How does an antibody grip a surface where greasy side chains are scattered among charges of both signs? This site, on a response regulator from an unclassified Butyrivibrio, offers helices that mix leucine, isoleucine and valine with lysines and acids, beside a loop bearing a methionine. A binder has to cover the nonpolar parts without leaving the nearby charges short of partners or water.

The target sequence: MRVLNIEDTPTKHRAIRDVLESCRVTDIDHEMYLDDGVARYKEALAAGNPYDLLITDMWYPPEKGMKEAECGDILVKLADKEHWDVPILVCSNQHYNYQNILGTLYFSENVDWEGQLRKYVEEIKKKK

The starting antibody Fv: VH: EVQLVQSGAEVKKPGESLKISCKGSGYDILIFYTHWVRQAPGQRLEWMGSIFELFDKLAYNQKFKDRFVFSLDTSVSTAYLQISSLKAEDTAVYYCARGIPDVATYWGQGTTVTVSS VL: DIQMTQSPSSVSASVGDRVTITCSASQGIGDYLNWYQQKPGKAPKLLIYHASNRFSGVPSRFSGSGSGTDFTLTISSLQPEDFATYYCQYGYKDDWTFGGGTKLEIK

A model of the two together, with the target as the first chain:
């Protein structure tokens, strides 16, 4: 199972990685910018080794050298426009109603987001 | 490795049309704005407008609403500027640039357009 | 409509000099001001965005400051490759206005 996590906060990436590793998911790539994340996804698809899960934050820089923007919204819109088959999780402290996402991962101290992520991982494994 | 490569110089007569291409490489053209900016000889840069097709955003500077059309062909990663009913005052260098709503981060090399009788 | 006024319109300076270029907006624009460098016959290059943030790959001798209506671009130690025209640009949600430019000549 291959996972791409797009977000600009190293400590948040490590927290997500640790949960994924507890589910025996070890093939995990990290990108900090929308541009790089989209490029990584498309390269993997073209090479015949696609990702099984995308995790995106809502706010991160579109490219190196820029401040954060609502790039998770752009990513989800692009995936819808181009008909990407990969499950997408949006990592945020708010709920989002995108039709083409697997769900929202509520990254908050008041929510068992670790359990939420494990549940999504099991759903993906069961369908594969 | 991000590049915007524009079509070559054009020499036109008043009343003719032209279409400038801007091929983006090294990125997905849908995830950034494409801005169009012109520069008449000896003049300042002038923003013409932008397209962000992913969100159906198409904006024109009021000065350029009538004869200037922006479009995108995502299958060839190319933005287009079409100018109809050319006038002598359209003589300028035309740039495409990728960016966000507020700023352009990478620019094409420019397309020189000369309109003379 | 927002008007952008740059000054000076031109300046000559020596290698190693500190150069300051100013840009004034006709009304408050927060930090929505960018700086570009344009060499003769070339496309503009982004230097500074949102008043003070240096774009990737821009030498540290370039810095921007200001907010509201008054903005500056500073080159702390002028190099031979810095001769160019410099433009400020207001930009917010597809409403852009460029300044008139400042031509920097190196002696």
């Amino acid at each position: 199972m291959r996972v791409l996590n797009i977000e600009d906060t190293p400590t948040k990436h490590r927290a997500i990685r640790d949960v994924l590793e507890s589910c025996r998911v070890t093939d995990i790539d990290h990108e900090m910018y929308l541009d790089d994340g989209v490029a990584r996804y498309k390269e993997a698809l073209a090479a015949g080794n696609p990702y099984d899960l995308l995790i995106t934050d809502m706010w991160y820089p579109p490219e190196k050298g820029m401040k954060e923007a609502e790039c998770g919204d752009i990513l989800v819109k692009l995936a819808d426009k181009e008909h990407w088959d990969v499950p997408i999780l949006v990592c945020s402290n708010q709920h989002y109603n995108y039709q083409n996402i697997l769900g929202t991962l509520y990254f908050s101290e008041n929510v068992d987001w670790e359990g939420q992520l494990r549940k999504y991982v099991e759903e993906i494994k069961k369908k594969k | 490795e991000v590049q915007l490569v524009q079509s070559g110089a054009e020499v036109k007569k008043p009343g003719e049309s032209l279409k400038i291409s801007c091929k983006g490489s090294g990125y997905d053209i849908l995830i950034f704005y494409t801005h169009w900016v012109r520069q008449a000889p000896g003049q300042r840069l002038e923003w013409m407008g932008s397209i962000f097709e992913l969100f159906d955003k198409l904006a024109y500077n009021q000065k350029f609403k009538d004869r200037f059309v922006f479009s995108l062909d995502t299958s060839v990663s190319t933005a287009y500027l079409q100018i109809s009913s050319l006038k002598a005052e359209d003589t300028a260098v035309y740039y495409c640039a990728r960016g966000i709503p507020d700023v352009a981060t990478y620019w094409g090399q420019g397309t020189t357009v000369t309109v003379s009788s | 409509d927002i008007q952008m006024t740059q000054s000076p319109s031109s300046v000559s300076a020596s290698v190693g000099d500190r150069v300051t270029i100013t840009c004034s907006a006709s009304q408050g624009i927060g930090d929505y001001l960018n700086w570009y460098q344009q060499k003769p016959g070339k496309a503009p290059k982004l230097l500074i965005y949102h008043a003070s943030n240096r774009f990737s790959g821009v030498p540290s001798r370039f810095s921007g400051s200001g907010s509201g209506t008054d903005f500056t671009l500073t080159i702390s130690s002028l190099q031979p490759e810095d001769f160019a025209t410099y433009y400020c640009q207001y930009g917010y949600k597809d409403d852009w206005t460029f300044g008139g430019g400042t031509k920097l000549e190196i002696k």

All structures and binding outcomes here are predictions, with no affinity measurements behind them. Numbering runs sequentially along each chain, not by an antibody scheme. Antibody residues carry a heavy-chain or light-chain label, and unlabelled residues belong to the target. Each variant is built on and compared with the reference, the best design so far, which is initially the starting antibody.

Heavy-chain F32N/I100Y/T105Y with light-chain D31W scores far below the reference. In the reference, heavy-chain Phe32 rests against Asp35, Pro62 and Glu63, heavy-chain Ile100 touches Met66, heavy-chain Thr105 hydrogen-bonds to Glu63, and light-chain Asp31 pairs with Lys67. The variant has no reliable pose, so lost packing and crowding by the new rings are only possible explanations.

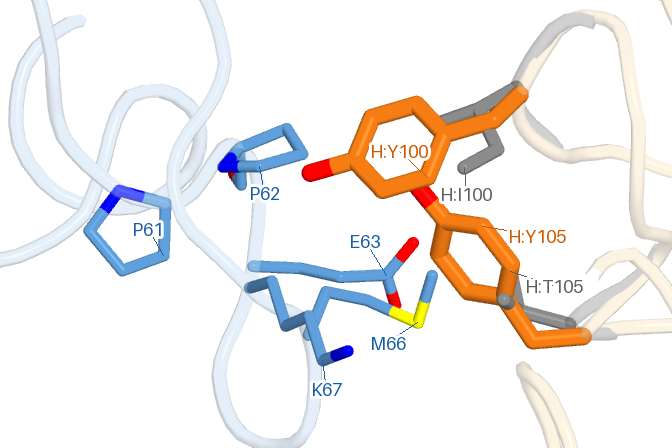
Heavy-chain I100Y/T105Y laid onto the reference pose near Pro62, Glu63, Met66 and Lys67, with old side chains in gray, new ones in orange and target residues in blue. Here and below, any dashes link polar atoms that lie close in one sampled model; the text goes by what most predictions agree on, which may be fewer bonds.

Heavy-chain I100L with light-chain D31N ranks about level with the reference, which stays. The leucine, in CDR-H3, keeps the Met66 contact and adds Pro62, while the neutral asparagine gives up the salt bridge to Lys67. Either both effects are small or they cancel.

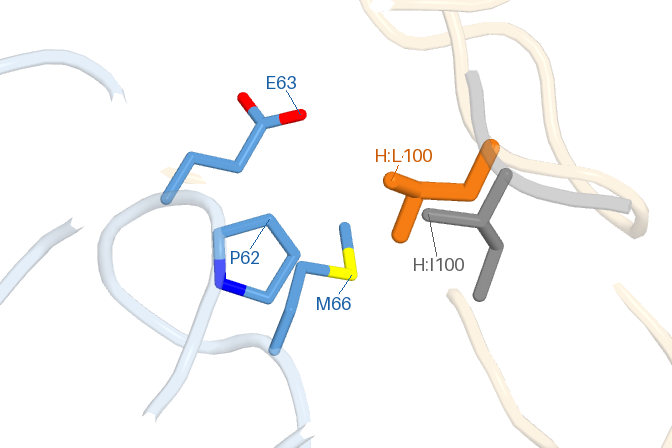
Heavy-chain I100L beside Pro62, Glu63 and Met66.

With heavy-chain F55L/V103W, predicted binding is much weaker. Heavy-chain Phe55 in CDR-H2 lies across Asp73, Ile74 and Lys77, but leucine reaches only Lys77. The tryptophan presses on Met66, which the valine merely grazed, yet light-chain Tyr49 and Phe55 both lose that methionine, and the tyrosine also loses its hydrogen bond to the Lys67 backbone. The bulky ring may be displacing its neighbors.

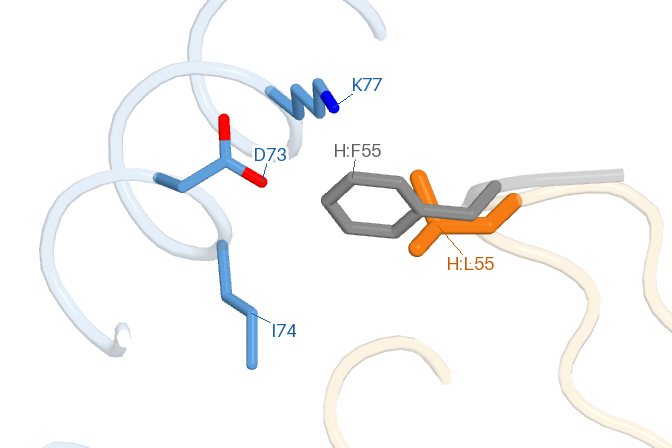
Heavy-chain F55L with Asp73, Ile74 and Lys77.

Heavy-chain F32S/L54V plus light-chain N53R/S56R ranks far lower, and the model cannot place it with confidence. Serine removes the ring beside Pro62, and valine shortens a leucine that spans Ile74, Lys77, Leu78 and Lys81. The arginines also put positive charge near Lys67 and Lys64, where repulsion is plausible.

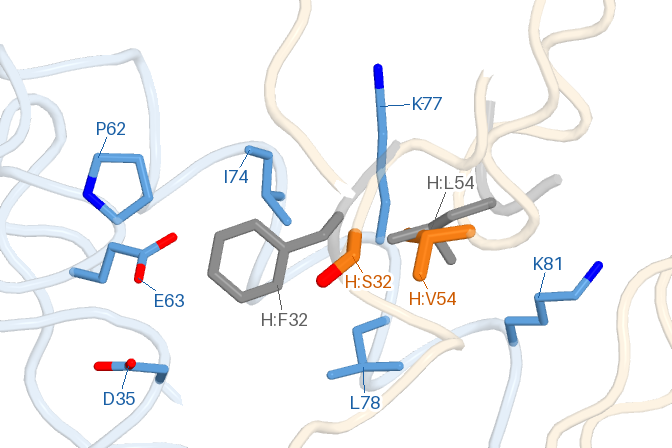
Heavy-chain F32S/L54V with Asp35, Pro62, Glu63, Ile74, Lys77, Leu78 and Lys81.

Combining heavy-chain Y27R/R98G with light-chain D31G/Y49R makes the modelled interaction much weaker. Heavy-chain Arg98 bridges the acids Asp35 and Glu63, which glycine cannot do. Light-chain Tyr49, a framework residue, lies along Gly65, Met66 and Lys67 and hydrogen-bonds to that loop's backbone. With these replaced and the Lys67 salt bridge removed too, no dependable pose emerges.

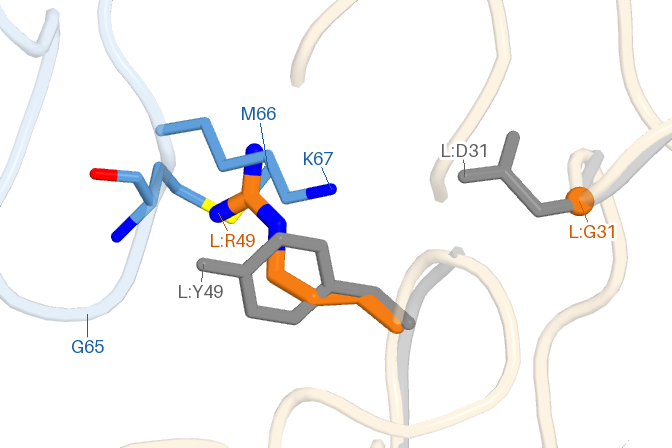
Light-chain D31G/Y49R laid onto the reference pose beside Gly65, Met66 and Lys67.

Heavy-chain L30Q/F55W/T105S scores above the reference and takes its place. The glutamine in CDR-H1 keeps leucine's contact with Leu78 and adds hydrogen bonds to Lys81 and Glu82. Tryptophan gives up Lys77 but still covers Ile74, and its ring NH can donate the new hydrogen bond to Asp73. Serine keeps threonine's bond to Glu63 with less packing.

Nearby, heavy-chain Glu53 gains a salt bridge to Lys81, heavy-chain Val103 takes over from heavy-chain Ile100 on Met66, and light-chain Tyr49 bonds to the Met66 backbone. Side chains that both pack and hydrogen-bond seem to suit these helices, though no single change can claim the gain.

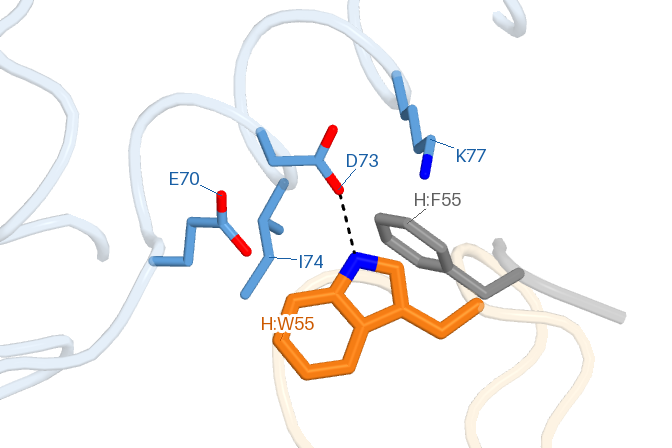
Heavy-chain F55W among Glu70, Asp73, Ile74 and Lys77.

Heavy-chain D28F/F32I/L54S together with light-chain F55L falls far below the new reference. The changes remove a salt bridge to Lys42, the ring against Pro62, a leucine on Leu78 and a ring on Met66. The pose is too uncertain to show which loss matters most.

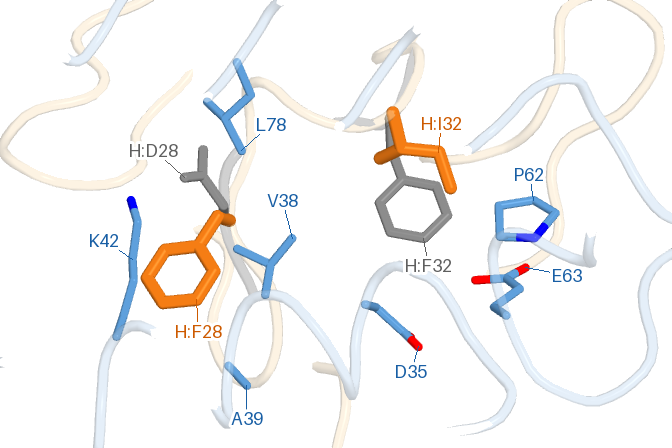
Heavy-chain D28F/F32I with Asp35, Val38, Lys42, Pro62, Glu63 and Leu78.

For heavy-chain E53D with light-chain S56P, predicted binding is essentially unchanged, and the reference stays. The shorter aspartate hardly reaches Lys81, losing the salt bridge, while proline settles against Lys64 and Gly65, which serine only brushed. Light-chain Tyr49 also loses its bond to the Met66 backbone. The added packing may offset these losses, or they may cost little.

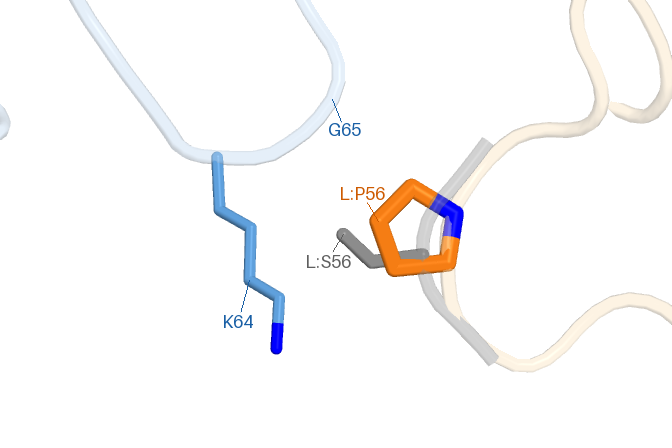
Light-chain S56P next to Lys64 and Gly65.

Heavy-chain D56N/P101Q/V103I with light-chain R54L ranks higher and becomes the reference. Only the isoleucine makes a solid target contact, lying on Met66 as valine did, and heavy-chain Ile100 returns to that methionine. The new leucine just skims Gly65, and the other positions have no lasting contact before or after.

Snugger cover of Met66 may help, as may removing an arginine near a lysine-bearing loop, but the contacts do not settle it. The gain comes despite losing the salt bridge from light-chain Asp31 to Lys67 and the bond from light-chain Tyr49 to the Met66 backbone, suggesting that both are dispensable.

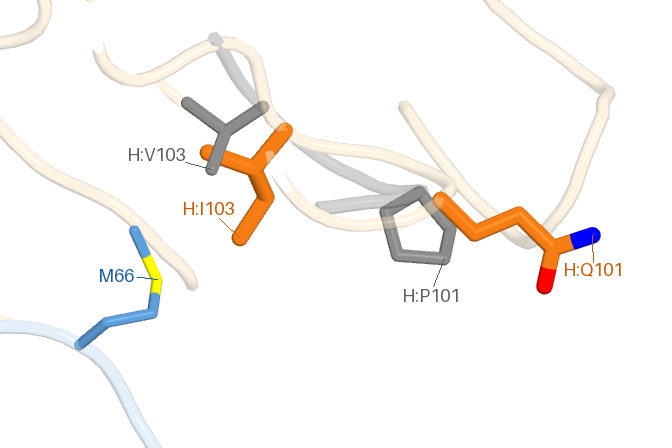
Heavy-chain P101Q/V103I with the target's Met66.

The modelled interaction gets much weaker with heavy-chain I31M/S105H/Y106T and light-chain F55R, and no trustworthy pose is found. Heavy-chain Ile31 sits among Leu34, Asp35, Val38 and Ile74, where a flexible methionine may fit less well. Histidine replaces the small hydroxyl bonded to Glu63, and arginine puts a charge where a ring covered Met66.

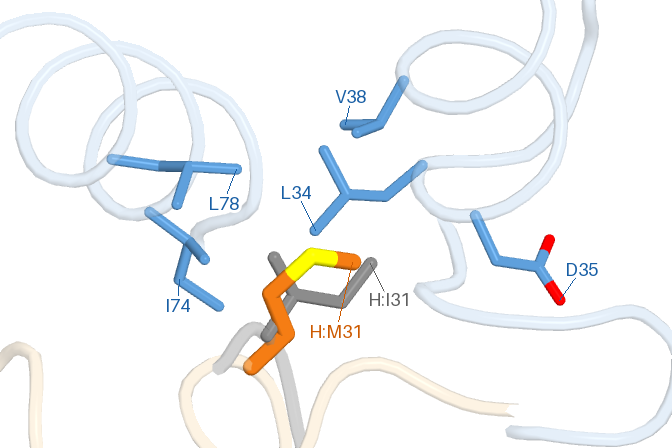
Heavy-chain I31M among Leu34, Asp35, Val38, Ile74 and Leu78.

Heavy-chain Q30I/F32Y/F52I plus light-chain S56D also scores far below the reference. Isoleucine cannot make glutamine's hydrogen bonds to Lys81 and Glu82, a ring on Ile74 disappears, and tyrosine adds a hydroxyl near Asp35 and Glu63. Without a settled pose, it is unclear whether the new aspartate finds Lys64.

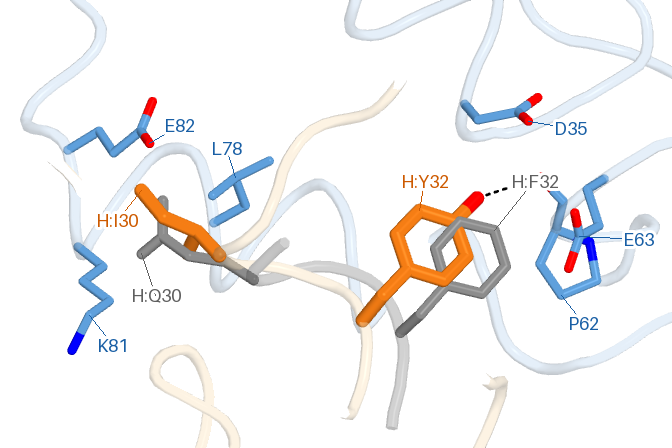
Heavy-chain F32Y/Q30I with Asp35, Pro62, Glu63, Leu78, Lys81 and Glu82.

Predicted binding is much weaker for heavy-chain D28I/S105G, which likewise lacks a reliable pose. Isoleucine removes an acid from the vicinity of Glu82, but sacrifices the salt bridge to Lys42, while glycine deletes the hydroxyl that bonds to Glu63. At least one of these polar contacts probably matters, although glycine could also loosen CDR-H3.

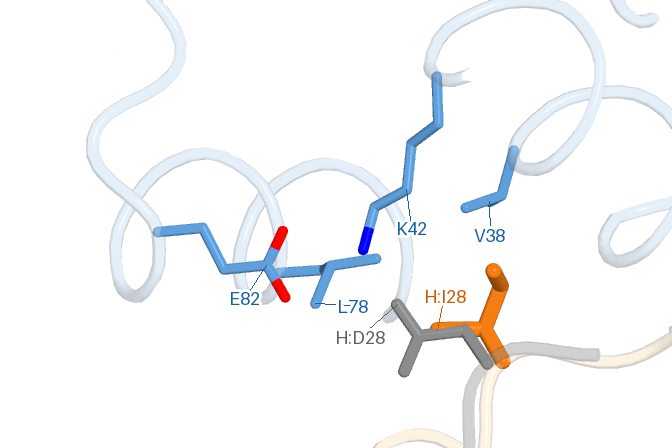
Heavy-chain D28I near Val38, Lys42, Leu78 and Glu82.

With heavy-chain Y33F and light-chain Y49W, the modelled interaction gets stronger, and this variant becomes the reference. Tryptophan keeps tyrosine's hydrogen bond to the Gly65 backbone and its packing on Met66 and Lys67, but drops the Gly65 packing and the bond to the Lys67 backbone. Heavy-chain position 33 makes no consistent target contact in either form. The broader ring may cover the loop better, or the phenylalanine may act indirectly; the contacts alone do not explain the gain.

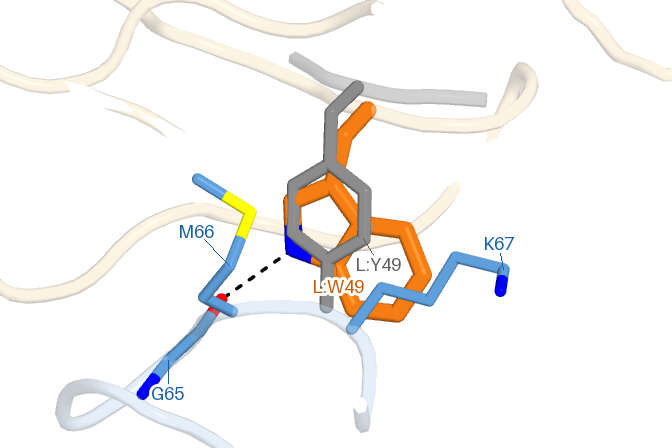
Light-chain Y49W against Gly65, Met66 and Lys67.

Heavy-chain D28Y/L54Q/Y106H with light-chain H50Q ranks lower, despite several new contacts. Tyrosine lies on Val38, Ala39 and Lys42, the heavy-chain glutamine bonds to the Leu78 backbone, and the light-chain glutamine bonds to Lys67. Against that, the Lys42 salt bridge is gone and histidine scarcely reaches Glu63. Heavy-chain Trp55 slips off Glu70 and Ile74, and heavy-chain Gln30 loses Lys81, which finds other partners in CDR-H2. The new bonds apparently do not repay these losses.

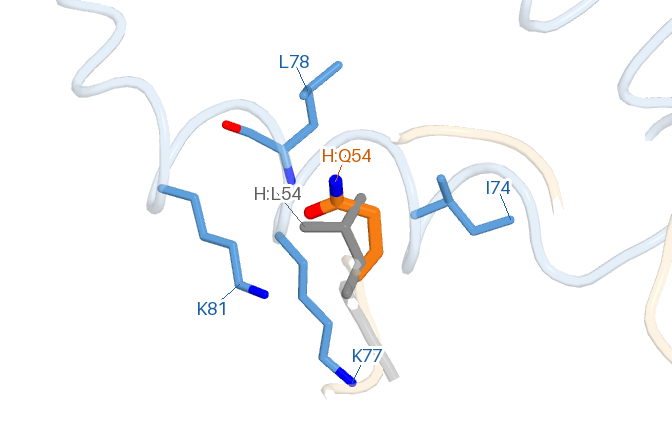
Heavy-chain L54Q with Ile74, Lys77, Leu78 and Lys81.

Heavy-chain Q30L/W55F with light-chain W49Y, restoring the starting residues at these positions, scores far below the reference. Leucine and phenylalanine still touch the helix but cannot hydrogen-bond to Lys81, Glu82 or Asp73. Heavy-chain Glu53 loses its salt bridge, and heavy-chain Phe52 leaves Ile74. Tyrosine regains the Lys67 backbone bond without rescuing the variant. This supports the glutamine and tryptophans as a group, without separating their contributions.

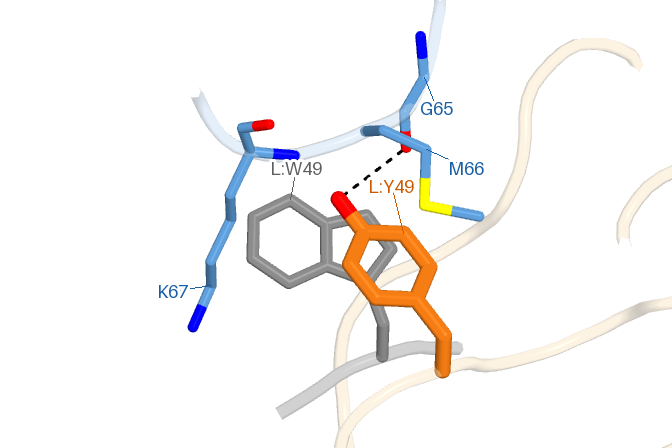
Light-chain W49Y beside Gly65, Met66 and Lys67.

Heavy-chain I31F/F32Y/R98K looks conservative, and its predicted binding is much weaker. Phenylalanine extends to Leu78, and tyrosine adds hydrogen bonds to Asp35 and the Pro62 backbone. Lysine, however, pairs only with Glu63, whereas arginine's broad guanidinium also reached Asp35. Heavy-chain Asp28 loses Lys42 and heavy-chain Gln30 loses Leu78, suggesting that the larger rings shift CDR-H1.

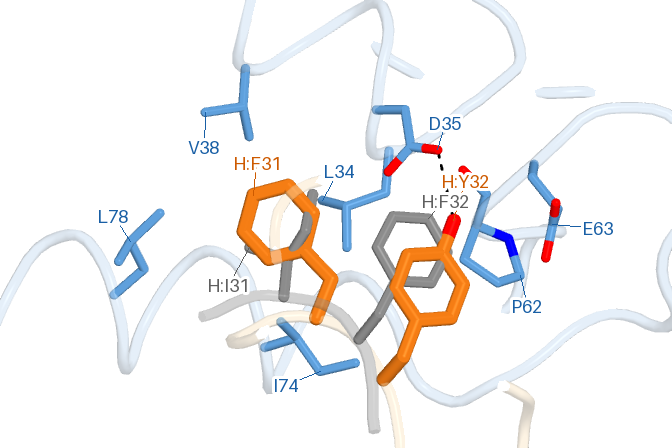
Heavy-chain I31F/F32Y with Leu34, Asp35, Val38, Pro62, Glu63, Ile74 and Leu78.

Heavy-chain F32W/G99T ranks far lower, with no convincing pose. Both changes add bulk near Glu63, where the phenylalanine already packs and the glycine just makes contact. There may be too little room, or threonine may disturb the shape of CDR-H3.

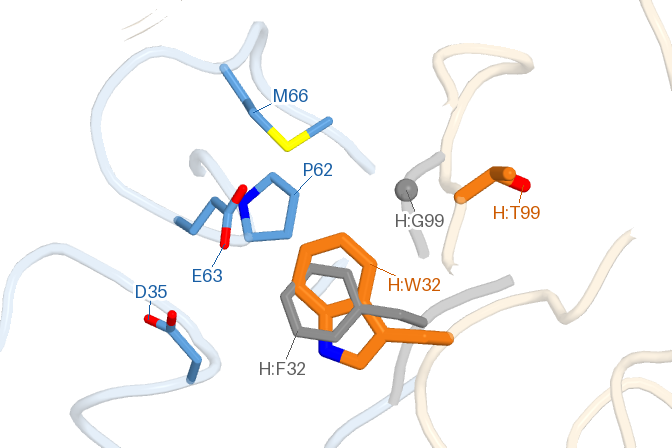
Heavy-chain F32W/G99T near Asp35, Pro62, Glu63 and Met66.

The best design overall is the reference carrying heavy-chain L30Q/Y33F/F55W/D56N/P101Q/V103I/T105S and light-chain Y49W/R54L. It ranks far above the start, with a confidently predicted interface.

Its sequence: VH: EVQLVQSGAEVKKPGESLKISCKGSGYDIQIFFTHWVRQAPGQRLEWMGSIFELWNKLAYNQKFKDRFVFSLDTSVSTAYLQISSLKAEDTAVYYCARGIQDIASYWGQGTTVTVSS VL: DIQMTQSPSSVSASVGDRVTITCSASQGIGDYLNWYQQKPGKAPKLLIWHASNLFSGVPSRFSGSGSGTDFTLTISSLQPEDFATYYCQYGYKDDWTFGGGTKLEIK

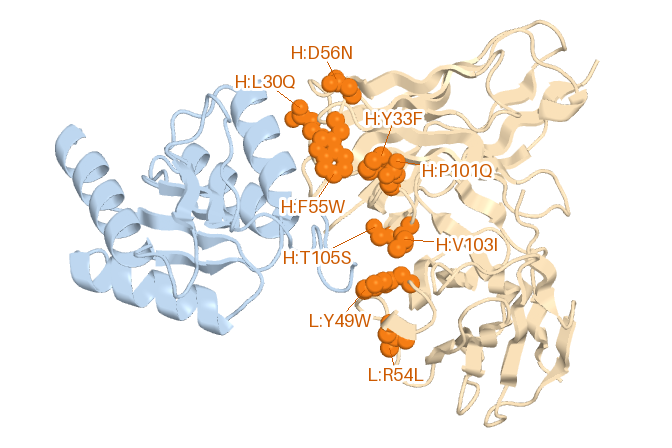
The whole final complex, with the target in pale blue, the binder in pale orange and side chains that differ from the start as orange spheres.

On the helices, the predictions favor nonpolar cover with polar partners at its edges. Heavy-chain Ile31, Phe52 and Leu54 cover Leu34, Val38, Ile74 and Leu78. Heavy-chain Gln30 and Trp55 pack while hydrogen-bonding to Lys81, Glu82 and Asp73, and an acid at heavy-chain position 28 meets Lys42.

Around Asp35, Pro62 and Glu63, they favor heavy-chain Phe32, Arg98 and a small hydroxyl side chain at position 105. Every variant replacing that phenylalanine or arginine ranks far lower, though always alongside other changes. The Met66 loop is best served by aliphatic side chains at heavy-chain positions 100 and 103, with light-chain Trp49 and Phe55 supplying rings.

The modelled results argue against adding bulk near Glu63 or at the Met66 contact beyond a modest step, bringing arginines toward Lys64 and Lys67, and trading established packing or the Lys42 and Asp35 salt bridges for extra contacts elsewhere.